The binder covered a largely acidic surface of a DUF7716 domain-containing protein from Burkholderiales, spanning an aspartate-rich helix, a negatively charged loop and a hydrophobic patch alongside. All structures and binding outcomes described here came from computation, not measurement.

Target sequence: MNSLTVNSYYKIDDLIEIVKNKEDRDSIYMVYVPDGTDDLSVGMQVYVGDVPDFDEDDNEVFPDFVGNNGLEVGYRRDQFQDVIDLAYRQKPTVSIDEVVECLNHYAEYDDFLDLS

Starting 72-residue minibinder: MKVLVKSLDRNGRESPSDYKYILEKKGDKYYLIYPPINKIEFEVLKMTDNILTVKALYSGSKRAQKFLYKEI

Predicted complex (target, then binder):
Amino acid sequence: MNSLTVNSYYKIDDLIEIVKNKEDRDSIYMVYVPDGTDDLSVGMQVYVGDVPDFDEDDNEVFPDFVGNNGLEVGYRRDQFQDVIDLAYRQKPTVSIDEVVECLNHYAEYDDFLDLS
Amino acid sequence: MKVLVKSLDRNGRESPSDYKYILEKKGDKYYLIYPPINKIEFEVLKMTDNILTVKALYSGSKRAQKFLYKEI
Repeated sequence: MNSLTVNSYYKIDDLIEIVKNKEDRDSIYMVYVPDGTDDLSVGMQVYVGDVPDFDEDDNEVFPDFVGNNGLEVGYRRDQFQDVIDLAYRQKPTVSIDEVVECLNHYAEYDDFLDLS
Repeated sequence: MKVLVKSLDRNGRESPSDYKYILEKKGDKYYLIYPPINKIEFEVLKMTDNILTVKALYSGSKRAQKFLYKEI
């Protein structure tokens, strides 16, 4: 079952739940964050949007909404899914706070946070 | 060819989820196609018996990733 609507804002908490339950697997998407976001926080709004296209010079062309609304790339679909899935695999009782920490760790270090 | 993949982080830790992709040659290069939407997501840079080194085609990521893979 797919409960993810692409081109929508989500509270990060709700999006993590959708991904945890694998209810996003029939979509391709990118997670966009407000320009200048350093770290995600619990309760923060993110935008689930279309992946970029490419122009004649192979430059990424992001959806108009992204440019018009002060958004930047946060995570590819596969990165977002992998971080969340591994967090719950490591610790089935992991809190949303801890999952957000895993996402922020991945964004900074390009590896998975060890929760053990 | 249909393949089942798991992501690996830089330390070799496996993602717990398997993904189904189609590994397909187009011209001189190999690609992974995500079947639910029939879209190319990764270019294969290197292939061993059980590891694909890949690069995402979008989102500007320069870093190659590794997938464990097996034919299905």

The starting design served as the first lead. Swaps always refer to binder residues, and the partners they touched belong to the target.

The first trial combined Glu14Tyr, Ser15His, Tyr58Asn and Gln65Asp. Glu14 had grazed the target's Leu86, Ser15 had hydrogen-bonded to Asp82, and Gln65 to Arg76, while Tyr58 lay against Ile28, Met30, Val51, Pro52 and Phe54. The set was predicted to diminish binding and was dropped. No reliable pose emerged. Removing an aromatic ring from the hydrophobic patch was a plausible cause, though any of the swaps could have contributed.

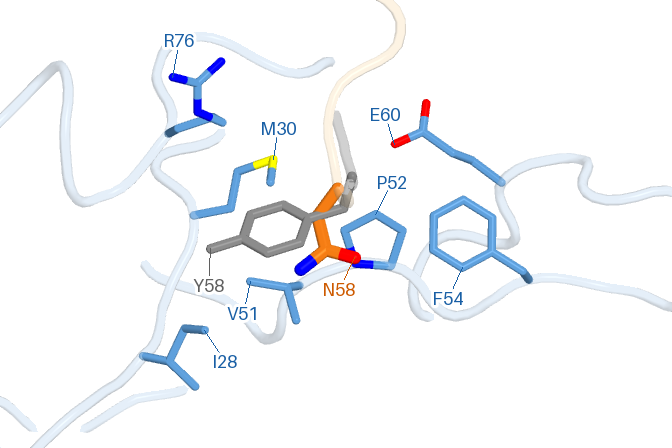
Tyr58Asn overlaid on the starting pose near target Ile28, Met30 and Phe54, with the old side chain gray, the new one orange and target residues blue. The close-ups each come from a single predicted structure, whose polar contacts are dashed; the description keeps to bonds found in a majority of the models.

Lys2Ile changed a first-strand residue that had no lasting contact with the target. It was predicted to be neutral and was not kept. The isoleucine also stayed clear of the interface, which probably explained the indifference.

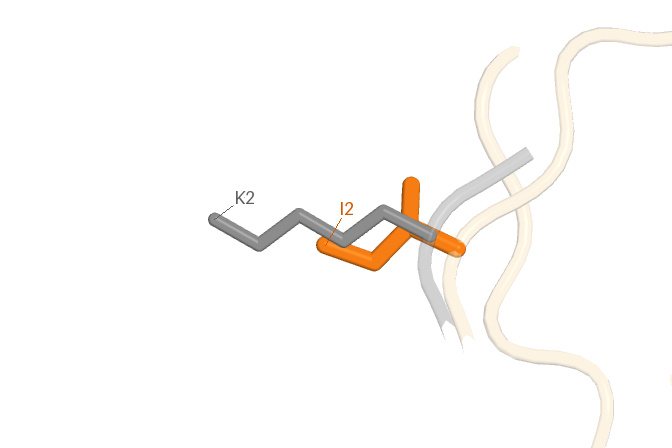
Lys2Ile, with no target residue near enough to draw.

Arg10Leu and Pro16Val came next. Arg10 had formed a salt bridge with the target's Asp111, and Pro16 had rested on Asp85, Leu86 and Arg89 of the helix. This variant was expected to be a weaker binder and was set aside. It could not be placed with confidence, perhaps because it gave up both a charge pair and the proline's restraint on the loop.

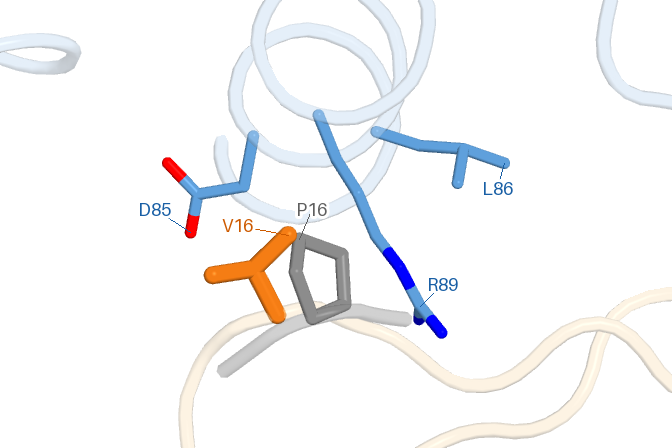
Pro16Val beside target Asp85, Leu86 and Arg89.

Ser15Gly removed a loop side chain that had touched and hydrogen-bonded to the target's Asp82. The swap was predicted to boost binding, and the variant became the current lead. Gly15 only brushed Phe112, but its neighbors rearranged: Pro16 gained contact with Asp82 and left Arg89, Ser17 lost its bond to Asp85, and Tyr19 settled against Asp78, bonding to its backbone. Glycine's conformational freedom probably let the loop seat better, at a value greater than that of the serine's hydrogen bond.

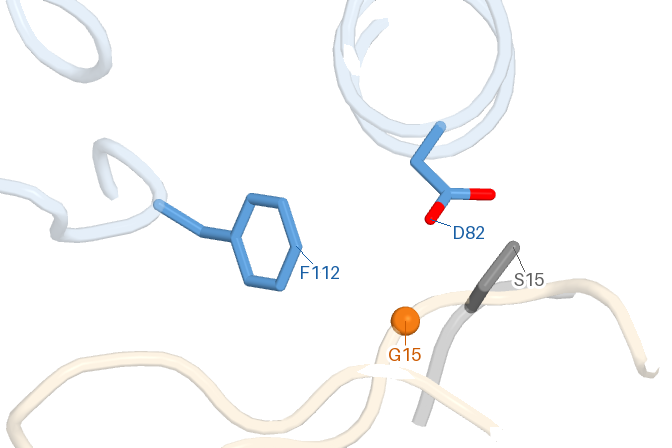
Ser15Gly with target Asp82 and Phe112.

Ser7Ile and Asn11Lys replaced residues that had hydrogen-bonded to the target's Asp82 and Asp111, respectively. Together they were computed to be favorable, and both were carried forward. Ile7 packed against Asp78 and Gln79, Lys11 formed a salt bridge with Asp111, and the binder's Arg10 and Arg13 gained contacts with Asp110 and the Phe112 backbone. Fuller packing on the helix and a better charge match to the acidic loop were both reasonable explanations, but their shares could not be separated.

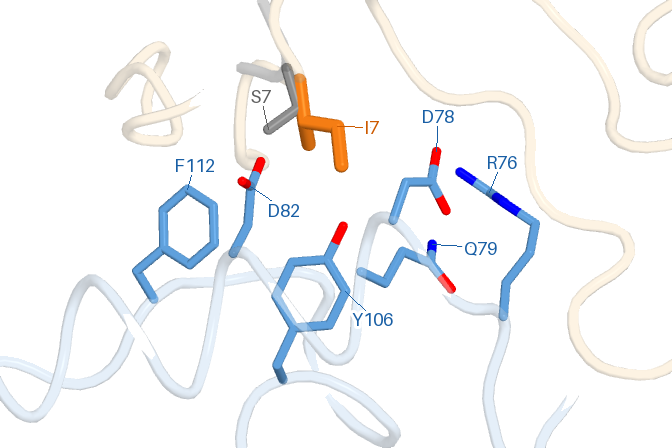
Ser7Ile among target Asp78, Gln79, Asp82 and Phe112.

The sixth trial made Asp9Glu, Lys11Arg and Arg63His. Asp9 had nestled against the target's Asp111 and Phe112, hydrogen-bonding to the latter's backbone. Lys11 had paired with Asp111, and Arg63 with Asp110 and the Glu108 backbone. The combination was predicted to be strongly deleterious and was discarded. No dependable pose remained. Although Asp9Glu preserved charge, the extra methylene may have spoiled a close fit, and the mostly uncharged histidine may have added to the cost.

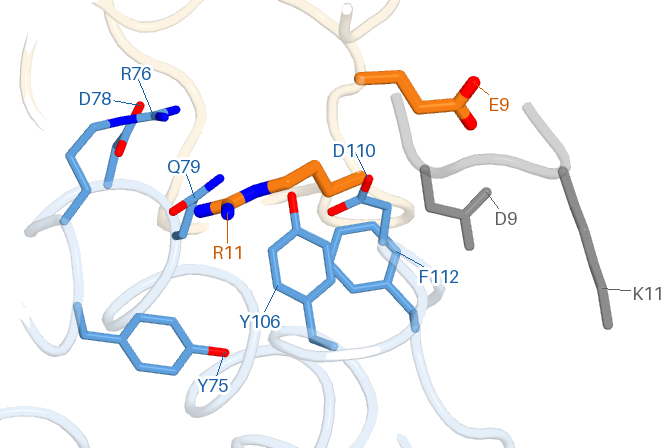
Asp9Glu and Lys11Arg overlaid on the earlier pose, near target Tyr106, Asp110 and Phe112.

Asp9Lys, Tyr19Leu, Tyr21Phe and Arg63Gln were tried together. Asp9 and Arg63 held the contacts just described, Tyr19 hydrogen-bonded to the target's Gln81, Asp82 and Asp78 backbone, and Tyr21 skimmed Asp78. The result was expected to be a much weaker binder, so the current lead stood. The complex could not be modelled convincingly, possibly because the grips on the acidic loop and the helix were disturbed at once.

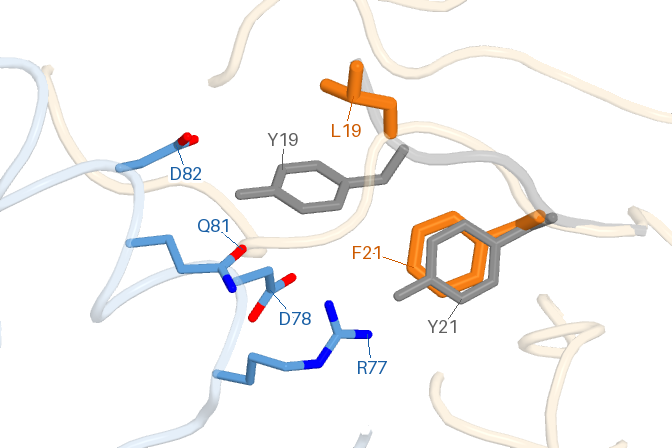
Tyr19Leu and Tyr21Phe overlaid on the earlier pose, beside target Asp78, Gln81 and Asp82.

The next trial brought in Pro36Leu, Ser59Gln and Arg63Met. Pro36 had lightly touched the target's Ile28, Ser59 had bonded through its backbone to Glu60, and Arg63 was still paired with Asp110. Predicted binding was essentially unchanged, and the swaps were left behind. Leu36 made no persistent contact, Gln59 kept the backbone bond, and Met63 merely brushed Asp110. That salt bridge therefore looked dispensable, which shifted suspicion for the preceding two losses away from position 63.

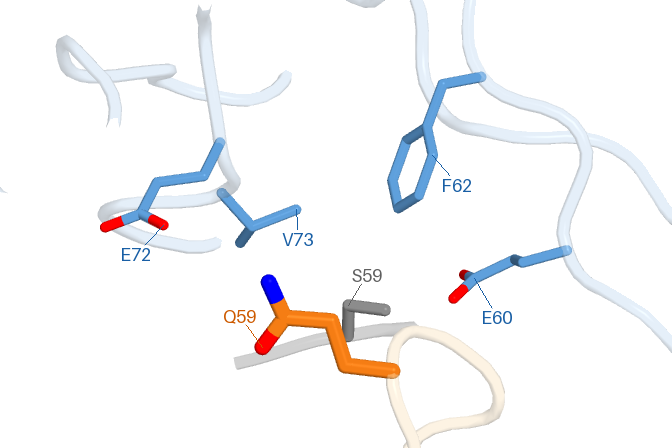
Ser59Gln near target Glu60, Phe62 and Val73.

Ile7Val, Pro16Lys, Ile37Ala and Tyr58Phe all altered packing residues. Ile7 had lain on the target's Asp78 and Gln79, Pro16 on Asp82, Ile37 on Ile28, and Tyr58 on Met30, Pro52 and Phe54. The set was computed to be highly unfavorable and was rejected. With no trustworthy pose to inspect, the cause stayed uncertain; trimming several side chains and losing the proline were both candidates.

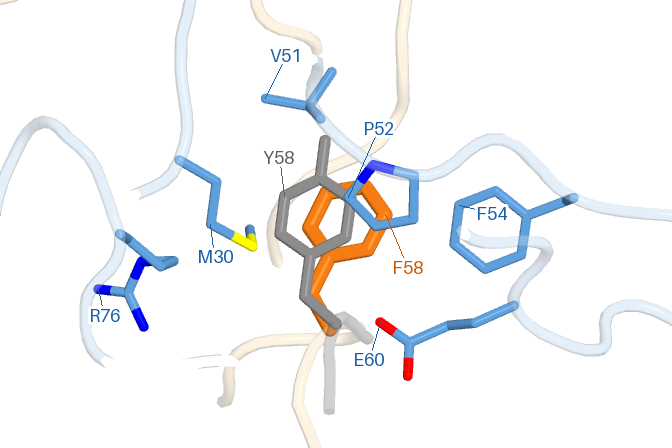
Tyr58Phe by target Met30, Pro52 and Phe54.

Arg63Lys, on its own, changed the partner of the target's Asp110 and Glu108 backbone. It was predicted to be neutral, and the current lead was retained. Lysine kept the salt bridge without the backbone bond, suggesting that arginine's extra bond added little.

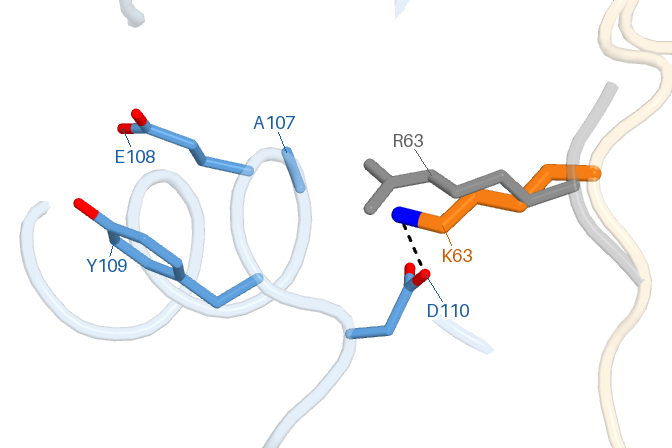
Arg63Lys next to target Glu108 and Asp110.

Pro36Asp, Glu43Arg and Ala56Val involved more peripheral residues. Pro36 had grazed the target's Ile28 and Ala56 its Arg76, while Glu43 had no regular partner. The trio was predicted to be beneficial and became the current lead. Arg43 formed a salt bridge with the target's Asp58, Asp36 had no stable contact, and Val56 still only skimmed Arg76. Elsewhere, the binder's Ile40 reached Phe54, Tyr58 reached Val73 and Gln65 bonded to Gln79. Reversing a charge beside an acidic strand made chemical sense, but the gain could not be assigned to one swap.

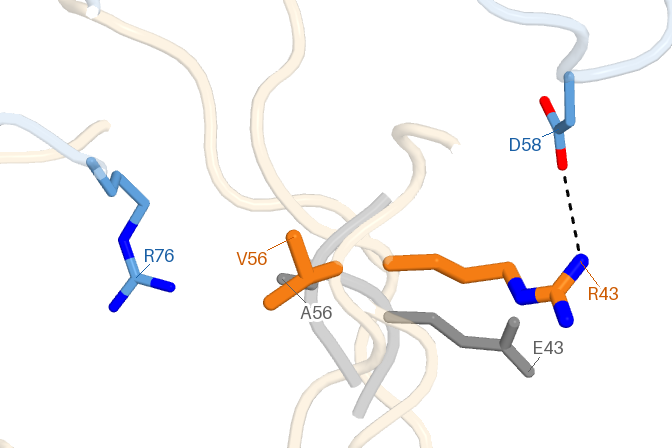
Ala56Val and Glu43Arg with target Arg76 and Asp58.

The twelfth trial joined Ile22Arg, Leu57Arg, Arg63Lys and Ala64Thr. Ile22 and Ala64 had been away from the interface, Leu57 had leaned on the target's Phe54, and Arg63 had bound Asp110 and the Ala107 backbone. This design was expected to be a stronger binder, and all four swaps were kept. Arg57 stayed on Phe54 and extended to the target's Asp58 and Glu60, Lys63 kept the salt bridge, and Arg22 and Thr64 found no lasting partners. Arginine's long stem and charged tip seemed suited to an aromatic ring bordered by acids, although its effect was not isolated.

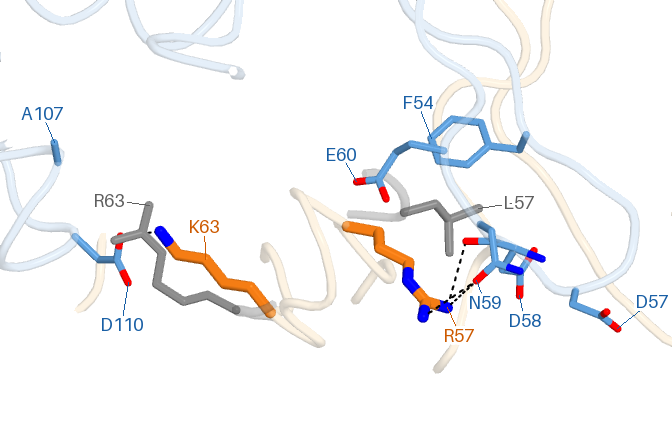
Leu57Arg and Arg63Lys near target Phe54, Asp58, Glu60 and Asp110.

Arg10Met and Tyr19Phe followed. Arg10 had hydrogen-bonded to the backbone of the target's Tyr109 and Asp110, and Tyr19 to Gln81, Asp82 and the Asp78 backbone. The pair was predicted to diminish binding sharply and was not adopted. Met10 held on to Asp110 but lost Tyr109, and Phe19 kept only its packing on Asp78. The pose shifted, and the binder's Ile7 came off the helix. The tyrosine hydroxyl may have helped fix the binder's position, though the arginine's loss could also have mattered.

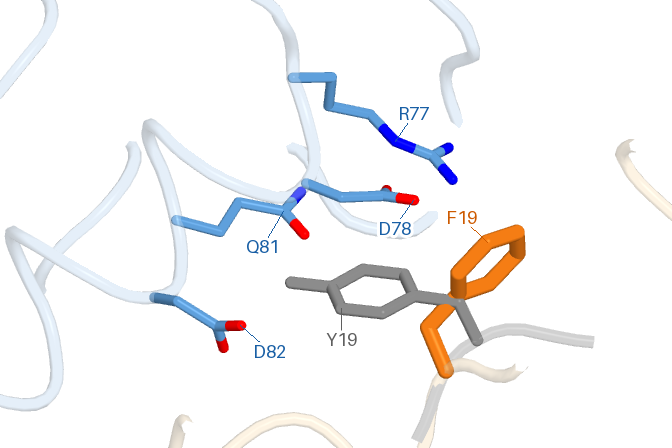
Tyr19Phe facing target Asp78, Gln81 and Asp82.

Phe42Trp enlarged a strand residue that had packed against the target's Arg76. This single swap was computed to be very unfavorable, and Phe42 stayed. No credible pose was found. The bulkier indole probably did not fit, either at the interface or within the binder's own fold.

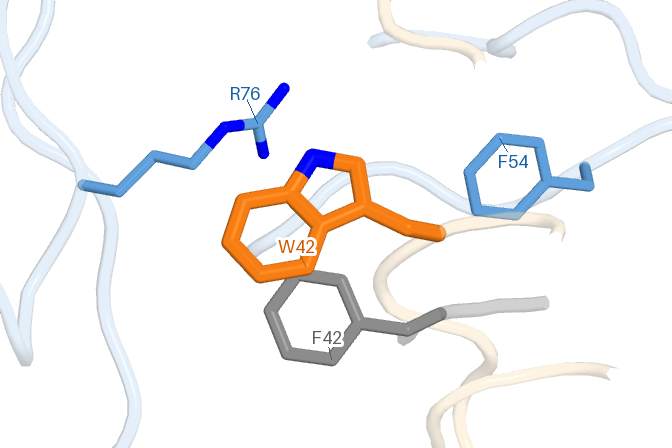
Phe42Trp near target Phe54 and Arg76.

Asp9Glu, Lys11Glu, Glu41Arg and Val56Ile made up the next trial. Asp9 had been tucked against the target's Asp111 and Phe112, and Lys11 paired with Asp111. Glu41 had brushed Phe54 and Arg76, and Val56 just Arg76. The variant was expected to be a far weaker binder and was dropped. Its placement was unresolved. Besides lengthening residue 9, the swaps would have put like charges near the target's Asp111 and Arg76, so repulsion may have contributed.

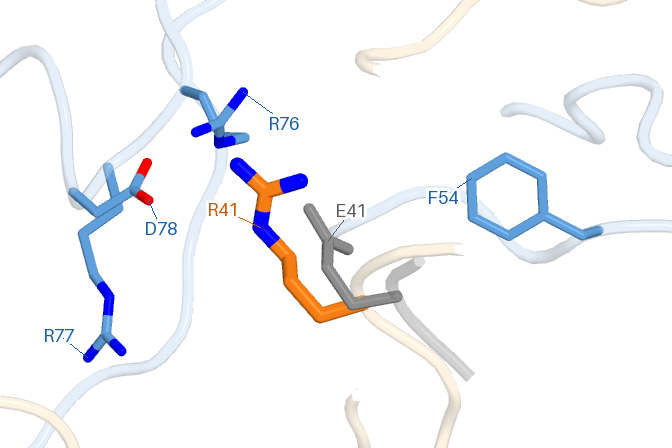
Glu41Arg overlaid on the earlier pose, near target Phe54, Arg76, Arg77 and Asp78.

Asp9Met, Arg13Lys and Tyr19Arg were then combined. Asp9 had bonded to the target's Phe112 backbone, Arg13 had lain on Phe112 and paired with Asp114, and Tyr19 had engaged Asp78, Gln81 and Asp82. They were predicted to be severely deleterious, and none was kept. Met9 touched Tyr106 instead of the loop, Lys13 lacked the Asp114 salt bridge, and the binder's Arg10 and Lys63 lost their bonds to Tyr109 and Asp110. Arg19 reproduced most of the tyrosine's contacts and formed a salt bridge with Asp82, so the damage more likely lay at the acidic loop.

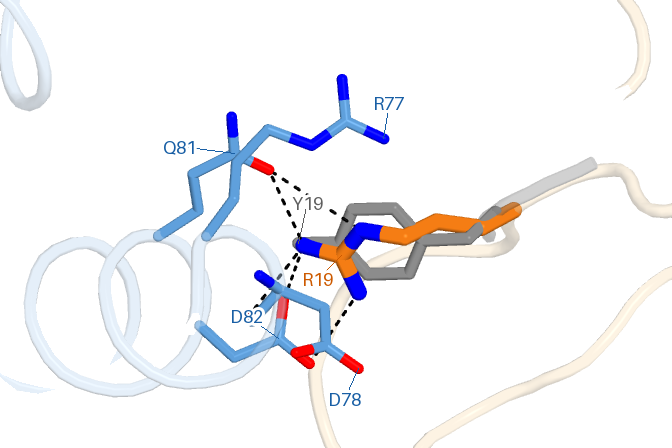
Tyr19Arg with target Asp78, Gln81 and Asp82.

Another trial made Ser17Asn, Arg43Leu, Arg57Leu and Lys63Arg. Ser17 had grazed the target's Asp82 and Asp85, Arg43 had paired with Asp58, Arg57 had covered Phe54, Asp58 and Glu60, and Lys63 had paired with Asp110. The net effect was computed to be neutral, leaving the current lead in place. Asn17 hydrogen-bonded to Asp82 and Asp85, Leu43 lost contact, Leu57 kept only Phe54, and Arg63 preserved the salt bridge. Either the new bonds offset the losses, or the arginines at 43 and 57 mattered less than their contacts implied.

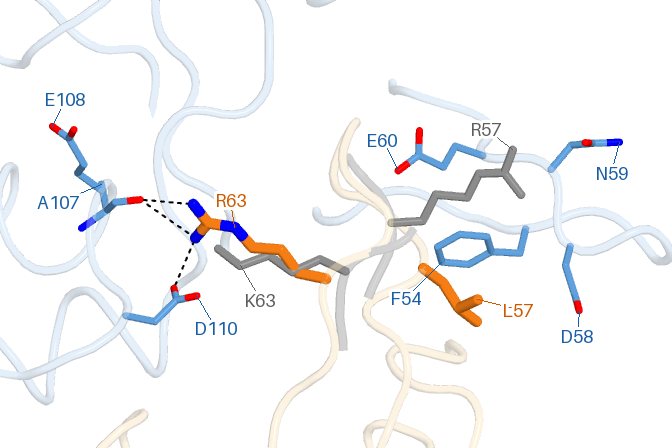
Arg57Leu and Lys63Arg near target Phe54, Asp58, Glu60 and Asp110.

Pro16Lys was tested alone, replacing a residue that sat on the target's Asp82 and Leu86. It was predicted to diminish binding greatly and was rejected. No convincing pose survived, despite the acids available to the lysine. Since every variant lacking this proline fared worse, its compact ring and hold on the loop's shape probably mattered more than charge.

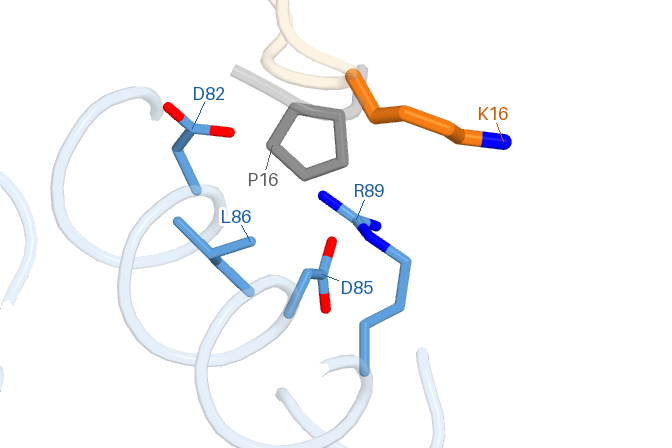
Pro16Lys beside target Asp82, Asp85, Leu86 and Arg89.

The best design was the one from the twelfth trial, carrying Ser7Ile, Asn11Lys, Ser15Gly, Ile22Arg, Pro36Asp, Glu43Arg, Ala56Val, Leu57Arg, Arg63Lys and Ala64Thr. It was expected to be a much stronger binder than the start, and its interface was modelled with confidence.

Final sequence: MKVLVKILDRKGREGPSDYKYRLEKKGDKYYLIYPDINKIEFRVLKMTDNILTVKVRYSGSKKTQKFLYKEI

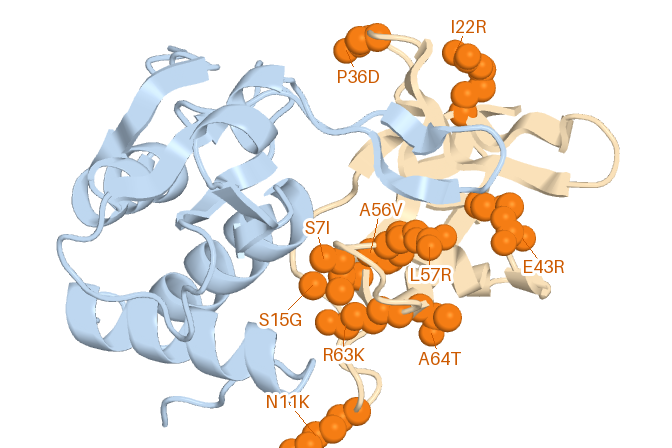
The final complex, with the target pale blue, the binder pale orange and side chains that differ from the start as orange spheres.

Against the target's helix, the predictions favored glycine at binder position 15 and proline at 16, each supported by a single-swap trial. They also favored a hydrophobic Ile7 and a hydrogen-bonding Tyr19, though these were only tested in combinations. At the target's acidic loop, the preferred arrangement was a short Asp9 bonded to the Phe112 backbone, with basic residues at 10, 11 and 13. Every variant that replaced Asp9 fared much worse, but always alongside other swaps.

On the hydrophobic side, the favored design placed Tyr34 and Ile37 on the target's Ile28, Tyr58 on Met30 and Val73, and Phe42 on Arg76. Positive charge at binder positions 43, 57 and 63 complemented nearby acids but appeared replaceable. The predictions argued against lysine at 16 and tryptophan at 42 and, less directly, against longer side chains at 9, an acid at 11, or removing the hydroxyl at 19.